# Nanobody edits against a DUF2188 domain-containing protein

A glutamate in one of the target's helices is the landmark of this site: the starting nanobody meets it with a salt bridge, two backbone hydrogen bonds and several side-chain contacts. The target is a DUF2188 domain-containing protein from Mycobacteriaceae. All structures and binding outcomes here are computed, and none has been measured.

Target sequence: MTTKWDVVVIEPTDPGITKPSDEELQATTIDGADEADARQIYADRLRATENRPHTAVQLRCEGRIIEHWPPR

Starting nanobody: QVQLVESGGGLVQAGGSLRLSCAASGSVGRVINVGWYRQAPGKQRDFLAVIVRGGGADYADSVKGRFTISRDNAKNTAYLQMNSLKVEDTAVYYCAALILNGPPKVYWGQGTQVTVSS

Co-folded model of the target and the binder:
């Protein structure tokens, strides 16, 4: 039995856009091997938001959002 | 230990301005991003703005053009300049910061009340 953990990165398709619409965003899913790996991927993607004001990052378990940047 | 403290809230007449501050103190590492939020009684918490360490910002449509987020990295402080305030801007305003001190972690302030009277 394997619980699925992943990270979703949501960001503009064109990095030069200052205010993208939802239609100009893309989502990339990065599967974790387990919870610990997914949490490390999430931490790495959080660090990468340092210069990406339009990027959201989600940590998910079985498709449910566990953590979200920006926080809600 | 990291603490975020909001300040600058208060009572202001509609059309007026306020500047909120969010200062990080304690064993503060690298403050990556800072966001502002608000919550009025009986409503869900609303995202307002986020500023990343490099200075780029994003805004909710509801405040665009009236609110400006900024930061002073040397002071570990972020600001929200609020102009043309309306009664519907009345809420408790919160800051949240993504801080790298070991693993990245989100910290929240206690909130500051903003009341806009007509």
């Amino acid at each position: 039995m394997t619980t699925k953990w992943d990270v979703v990165v949501i960001e503009p398709t064109d990095p030069g856009i200052t205010k993208p619409s939802d239609e100009e965003l893309q989502a990339t899913t990065i599967d974790g091997a387990d919870e610990a790996d997914a949490r490390q991927i999430y931490a790495d993607r959080l660090r990468a938001t340092e210069n990406r004001p339009h990027t959201a990052v989600q940590l998910r378990c079985e498709g449910r959002i566990i953590e979200h940047w920006p926080p809600r | 230990q990291v603490q975020l403290v909001e300040s600058g809230g208060g009572l202001v007449q509609a059309g007026g301005s306020l500047r909120l501050s969010c200062a990080a103190s304690g064993s503060v590492g690298r403050v990556i991003n800072v966001g502002w939020y608000r919550q009025a009684p009986g409503k869900q918490r609303d995202f307002l703005a986020v500023i990343v360490r490099g200075g780029g910002a994003d805004y909710a449509d509801s405040v665009k053009g009236r609110f400006t987020i900024s930061r002073d990295n040397a002071k570990n402080t972020a600001y929200l300049q609020m102009n043309s305030l309306k009664v519907e801007d009345t809420a408790v305003y919160y800051c949240a910061a993504l801080i790298l001190n070991g693993p990245p972690k989100v910290y929240w302030g206690q909130g500051t009340q903003v009341t806009v009277s007509s």

The site spans the helix carrying that glutamate, Glu50, a loop with Pro53 and His54, and the tail from Trp69 to Arg72. Numbering is sequential along each chain, not by an antibody scheme. Each design edits the template, meaning the best nanobody so far.

## Leu98Gln

Leu98 in CDR3 rests against target Leu46 and Trp69. Leu98Gln likely disfavors complex formation strongly, so the template stays. No reliable binding pose emerges, plausibly because a polar amide suits these hydrophobic neighbors poorly.

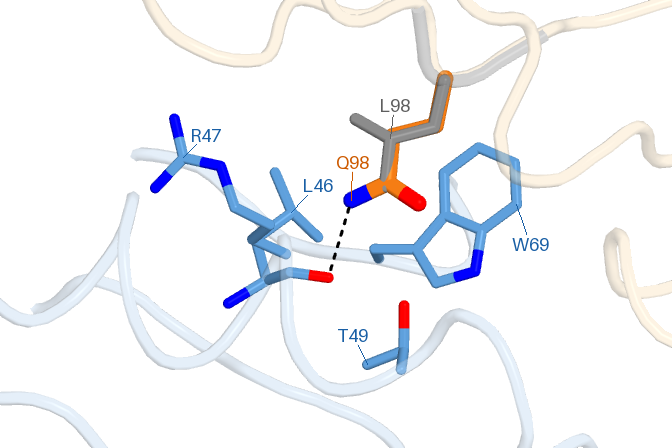
Leu98Gln near target Leu46 and Trp69, with the old side chain gray, the new one orange and target residues blue. In every panel, a dashed line is a polar contact in that particular model; the description keeps to bonds found in a majority of the models.

## Gly54Pro

Gly54 in CDR2 makes a backbone-to-backbone hydrogen bond with target Glu50. The predicted effect of Gly54Pro on binding is unfavorable, and it is dropped. Proline, which has no backbone NH, loses that bond and leans on target Asn51, while binder Arg53 gains a salt bridge to Glu50. The rigid ring may strain the loop.

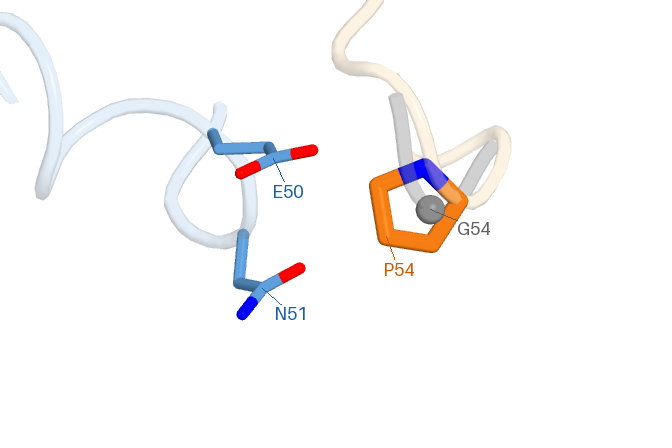
Gly54Pro beside target Glu50 and Asn51.

## Leu98Asn

This edit again replaces the leucine touching target Leu46 and Trp69. The Leu98Asn variant may well bind far less tightly than the template, which stays. Its pose is also uncertain, suggesting that a shorter amide is no better a substitute for hydrocarbon.

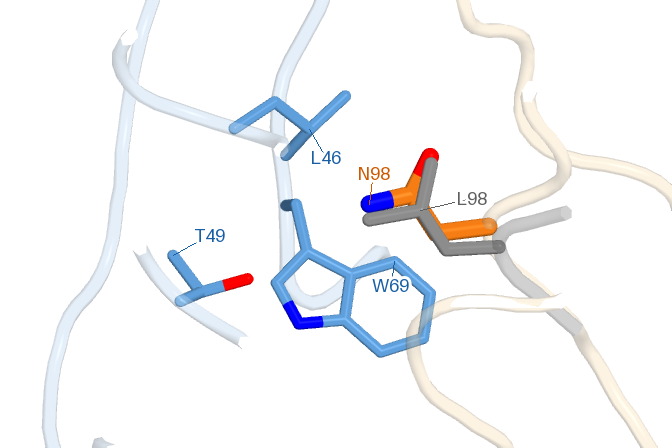
Leu98Asn near target Leu46, Thr49 and Trp69.

## Ile32Pro/Tyr59Phe

Ile32 in CDR1 lies against target Glu50, and the backbone of Tyr59 in CDR2 hydrogen-bonds to target Lys19. The modelled interface is likely better with Ile32Pro/Tyr59Phe, which becomes the template. Neither new residue keeps a lasting target contact. Binder Leu100 gains target Leu46 and Glu50, while binder Pro104 leaves target Arg47. These shifts do not clearly explain the gain or assign it to either edit.

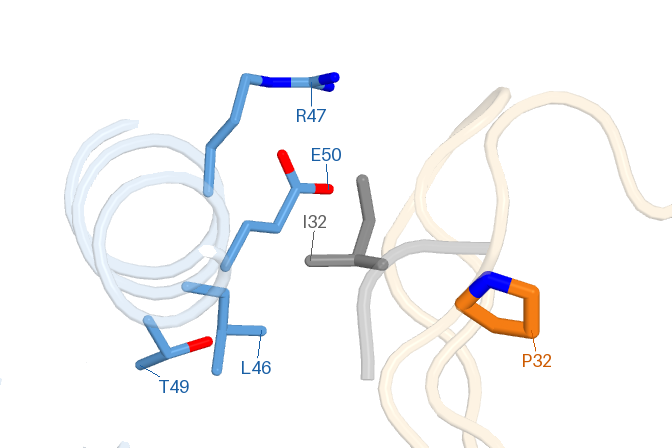
Ile32Pro near target Arg47 and Glu50.

## Asn33Ala/Leu100Asp

Asn33 in CDR1 hydrogen-bonds to target Thr49 and touches Trp69. Leu100 in CDR3 contacts target Leu46, Arg47 and Glu50, with a backbone hydrogen bond to Arg47. Asn33Ala/Leu100Asp is likely an improvement and becomes the template.

Ala33 keeps only the Trp69 contact, and Asp100 forms a salt bridge with Arg47. Binder Gly102 and Pro104 also engage Arg47, and Pro32 reaches target Glu50. The new charge pair is a plausible cause, though the two edits are not separated.

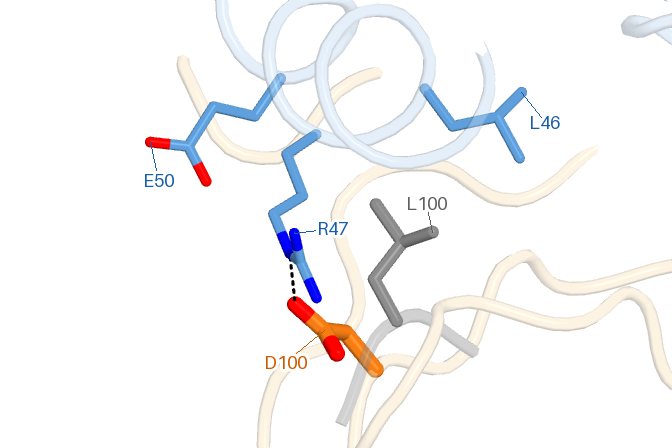
Leu100Asp beside target Leu46, Arg47 and Glu50.

## Val52Ser/Gly102Arg

Val52 in CDR2 nestles among target Thr49, Glu50, Asn51 and Pro53, and the backbone of Gly102 in CDR3 hydrogen-bonds to target Arg47. Val52Ser/Gly102Arg likely leaves complex formation about unchanged and is not kept. Ser52 touches Glu50 and Pro53 and hydrogen-bonds to the Glu50 backbone, perhaps offsetting the lost packing. Arg102 only grazes Arg47.

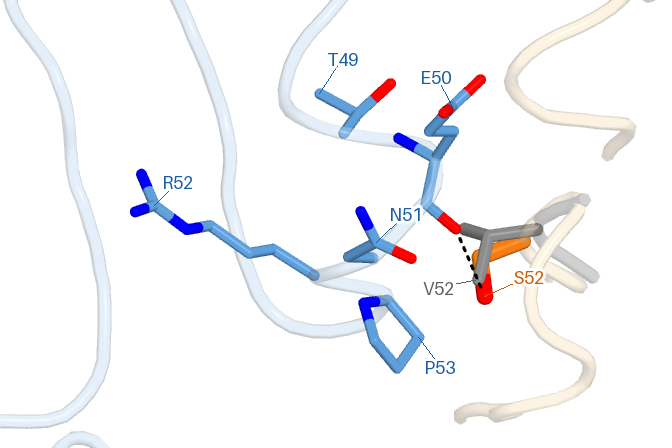
Val52Ser among target Thr49, Glu50, Asn51 and Pro53.

## Ala96Phe/Leu98Val

In CDR3, Ala96 just brushes target Trp69 and Pro71, while Leu98 sits on target Leu46 and Trp69. Ala96Phe/Leu98Val has an unfavorable predicted effect on binding, so the template stays. Phe96 lies against target Trp69, Pro70 and Pro71, and Val98 keeps leucine's partners, but binder Tyr37 loses its hydrogen bond to the Pro71 backbone. The ring may displace the target's tail, or valine may underfill its space.

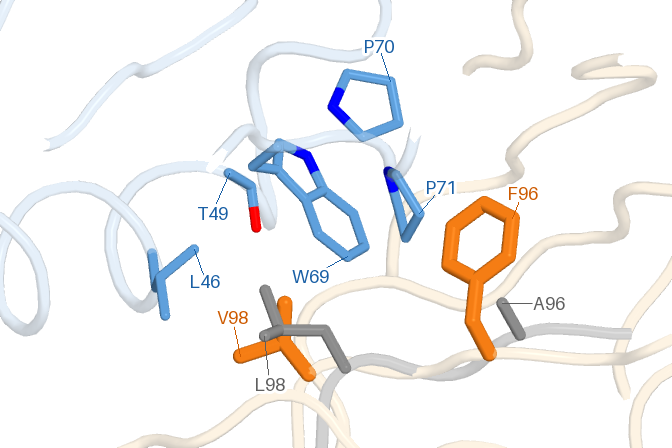
Ala96Phe/Leu98Val beside target Leu46, Trp69, Pro70 and Pro71.

## Pro104Ile

Pro104 in CDR3 covers target Ala43, Leu46 and Arg47. The Pro104Ile variant may well bind about as tightly as the template, and it is not adopted. Isoleucine reaches the same residues, so another compact hydrophobic side chain appears to serve.

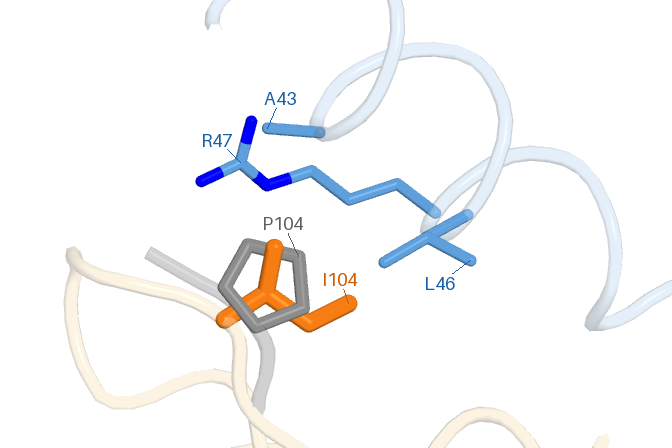
Pro104Ile beside target Ala43, Leu46 and Arg47.

## Pro104Tyr

Here an aromatic ring replaces the proline over target Ala43, Leu46 and Arg47. The modelled interface is likely far worse with Pro104Tyr, and the template stays. Tyrosine misses Ala43, binder Val52 leaves target Thr49, and binder Gly54 loses its bond to target Glu50. The ring may be bulky enough to shift the nanobody along the helix.

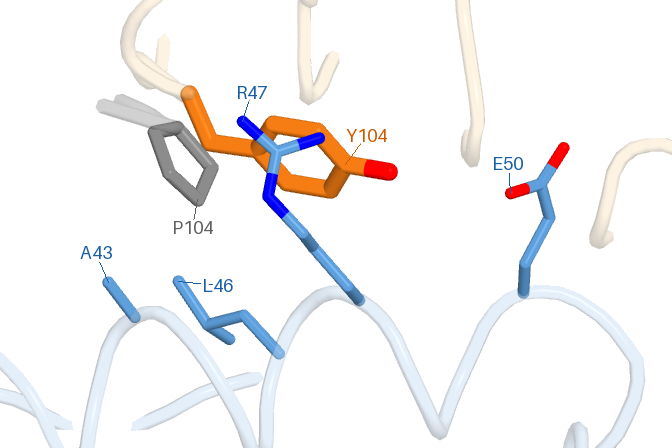
Pro104Tyr near target Ala43, Leu46, Arg47 and Glu50.

## Pro32Ile

Pro32 now touches target Glu50, and this edit restores the starting residue. Pro32Ile is likely an improvement and becomes the template. Isoleucine spans target Arg47 and Glu50, probably covering their hydrocarbon stems better. Binder Gly102 loses its hydrogen bond to Arg47, and Asp100 keeps its salt bridge but loses its packing there. The earlier paired gain may therefore owe more to Tyr59Phe, although the background has since changed.

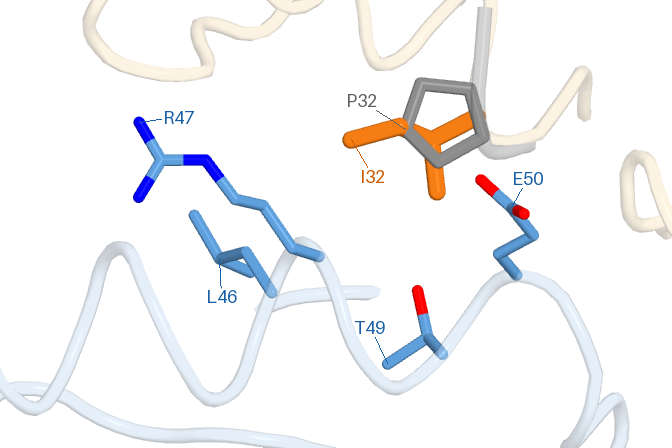
Pro32Ile beside target Arg47 and Glu50.

## Pro104Ser

A small polar residue replaces the proline lying on target Ala43, Leu46 and Arg47. Pro104Ser likely disfavors complex formation strongly and is dropped. Serine retains only Leu46, and binder Arg30 ends up near the like-charged Arg47. Serine seems too small and polar to cover this patch.

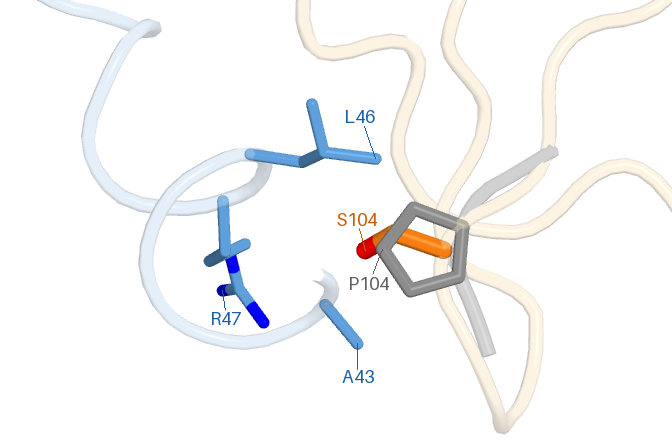
Pro104Ser near target Ala43, Leu46 and Arg47.

## Gly54Asn

Gly54 meets target Glu50 backbone to backbone. The predicted effect of Gly54Asn on binding is essentially null, so the template stays. Asparagine preserves the hydrogen bond and touches target Asn51, while binder Val106 slips off target Pro71. There seems to be room for a side chain, with little to gain.

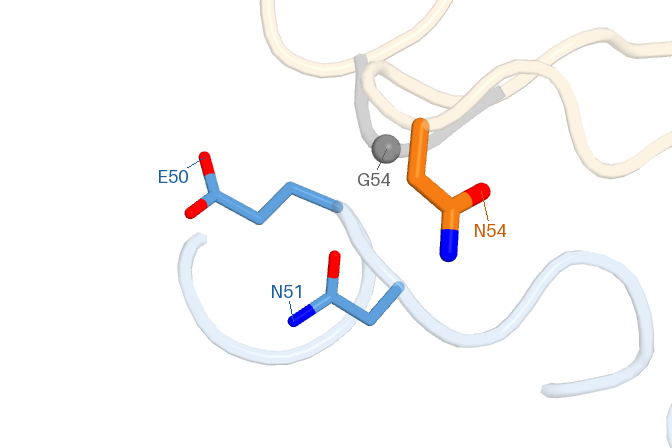
Gly54Asn beside target Glu50 and Asn51.

## Ile32Arg/Arg53Asn

Ile32 lies across target Arg47 and Glu50, while Arg53 in CDR2 touches Glu50 and shares a backbone hydrogen bond with it. The Ile32Arg/Arg53Asn variant may well bind far less tightly than the template and is dropped. Arg32 forms a salt bridge with Glu50 but crowds Arg47, and Asn53 hydrogen-bonds to Glu50 without the backbone pairing. Charge repulsion, the lost pairing or both could be responsible.

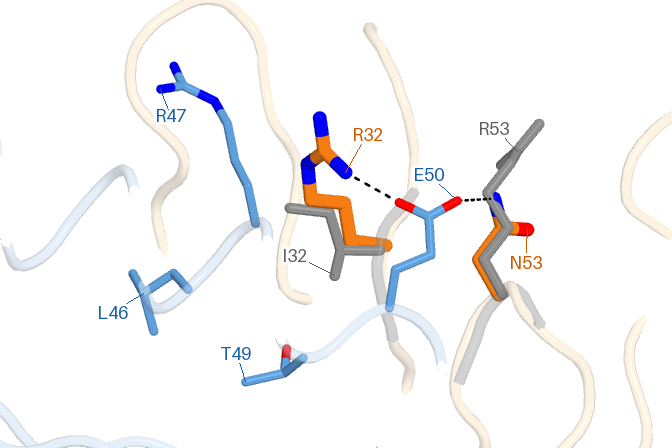
Ile32Arg/Arg53Asn near target Arg47 and Glu50.

## Gly54Asp

This edit puts an acid on the glycine that bonds to the target Glu50 backbone. The modelled interface is likely about equal with Gly54Asp, and the template stays. Aspartate touches target Asn51 and loses the hydrogen bond. That bond thus looks dispensable, so proline's earlier cost more likely reflects its constrained backbone.

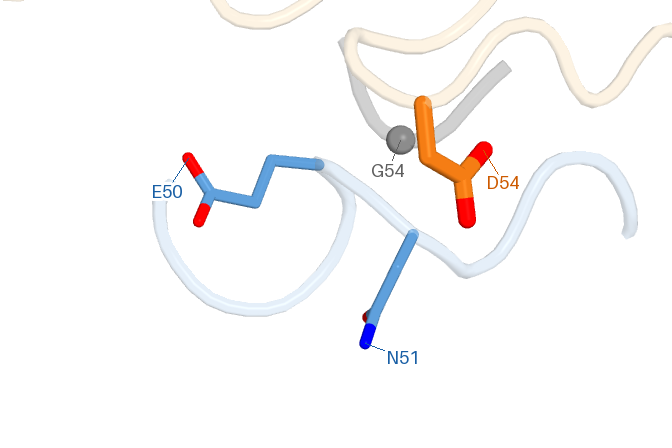
Gly54Asp beside target Glu50 and Asn51.

## Asp100Tyr

Asp100 holds a salt bridge with target Arg47. Asp100Tyr is likely a large setback and is not kept. Tyrosine rests on Arg47 without pairing its charge, binder Pro104 leaves Arg47, and binder Val106 leaves target Pro71. This supports a role for the acid, though the ring's bulk may also hurt.

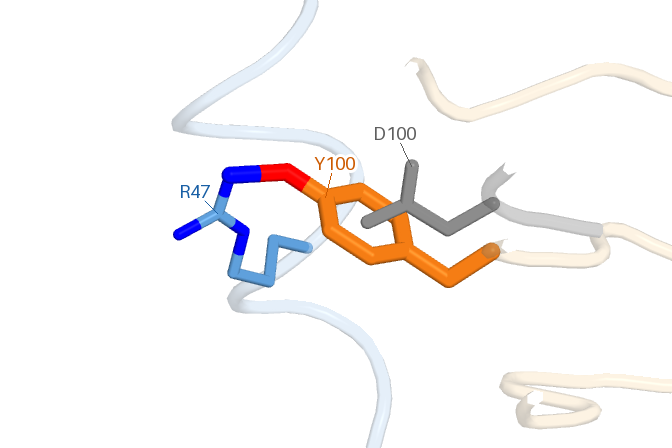
Asp100Tyr beside target Arg47.

## Val52Trp/Leu98Ile

Val52 contacts target Thr49, Glu50, Asn51 and Pro53, and Leu98 contacts target Leu46 and Trp69. Val52Trp/Leu98Ile likely disfavors complex formation strongly, so the template stays. Trp52 reaches target His54 but leaves Glu50 and Asn51, and binder Arg53 trades its backbone bond with Glu50 for a salt bridge. Ile98 keeps leucine's partners. Tryptophan may push CDR2 out of place, but isoleucine's branching could also contribute.

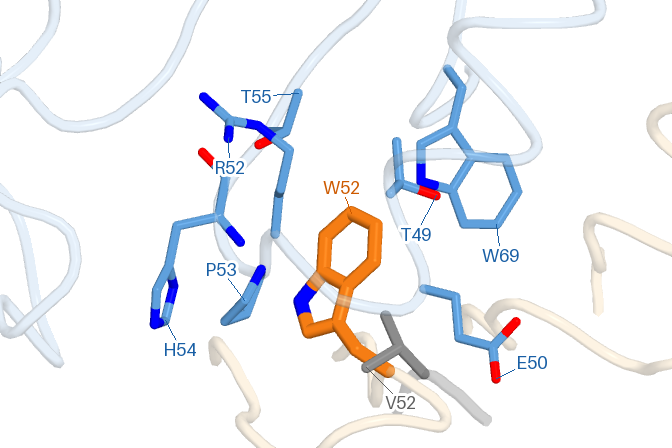
Val52Trp near target Thr49, Glu50, Pro53 and His54.

## Val52Thr/Gly102Ser

Val52 fits against target Thr49, Glu50, Asn51 and Pro53, while Gly102 now hardly reaches target Arg47. The predicted effect of Val52Thr/Gly102Ser on binding is about null, and the template stays. Like serine before it, Thr52 touches Glu50 and Pro53 and hydrogen-bonds to the Glu50 backbone, apparently an even trade. Ser102 remains peripheral.

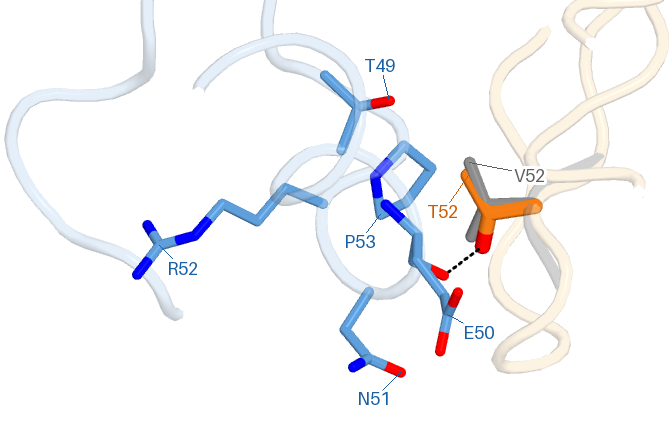
Val52Thr among target Thr49, Glu50, Asn51 and Pro53.

## What this target wants

The best design carries Asn33Ala/Tyr59Phe/Leu100Asp, with isoleucine restored at position 32. It is predicted to bind far better than the start, with a confidently modelled interface.

Final nanobody: QVQLVESGGGLVQAGGSLRLSCAASGSVGRVIAVGWYRQAPGKQRDFLAVIVRGGGADFADSVKGRFTISRDNAKNTAYLQMNSLKVEDTAVYYCAALIDNGPPKVYWGQGTQVTVSS

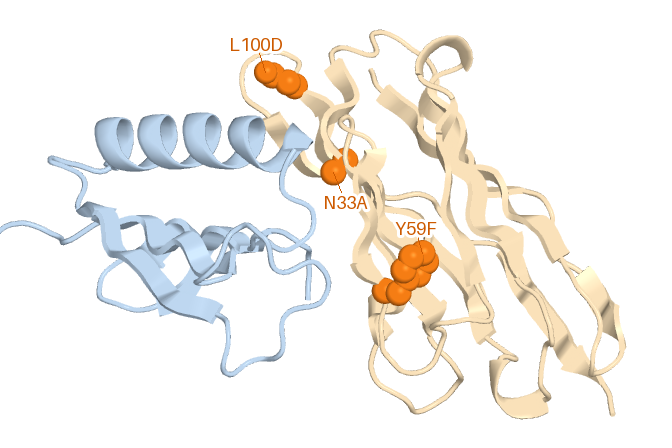
The whole final complex, with the target pale blue, the binder pale orange and side chains that differ from the start as orange spheres.

The predictions favor hydrophobic cover for target Leu46: leucine at binder position 98, shared with target Trp69, and proline or isoleucine at 104, reaching target Ala43 and Arg47. They also favor aspartate at 100 to pair with Arg47, and isoleucine over proline at 32.

Target Glu50 is held by binder Arg30 and the CDR2 backbone. Small residues are tolerated at binder 52, as are glycine, asparagine and aspartate at 54, and position 102 appears permissive. Binder Tyr37, Arg45, Val106 and Trp108 hold the target's tail, and Asp58 meets target His54, though none of these is varied.

The predictions argue against amides at binder 98, serine or tyrosine at 104, tyrosine at 100 and proline at 54. Bulky rings at 52 or 96, shorter or branched replacements at 98, arginine at 32 and asparagine at 53 also look risky, but that evidence comes only from paired edits.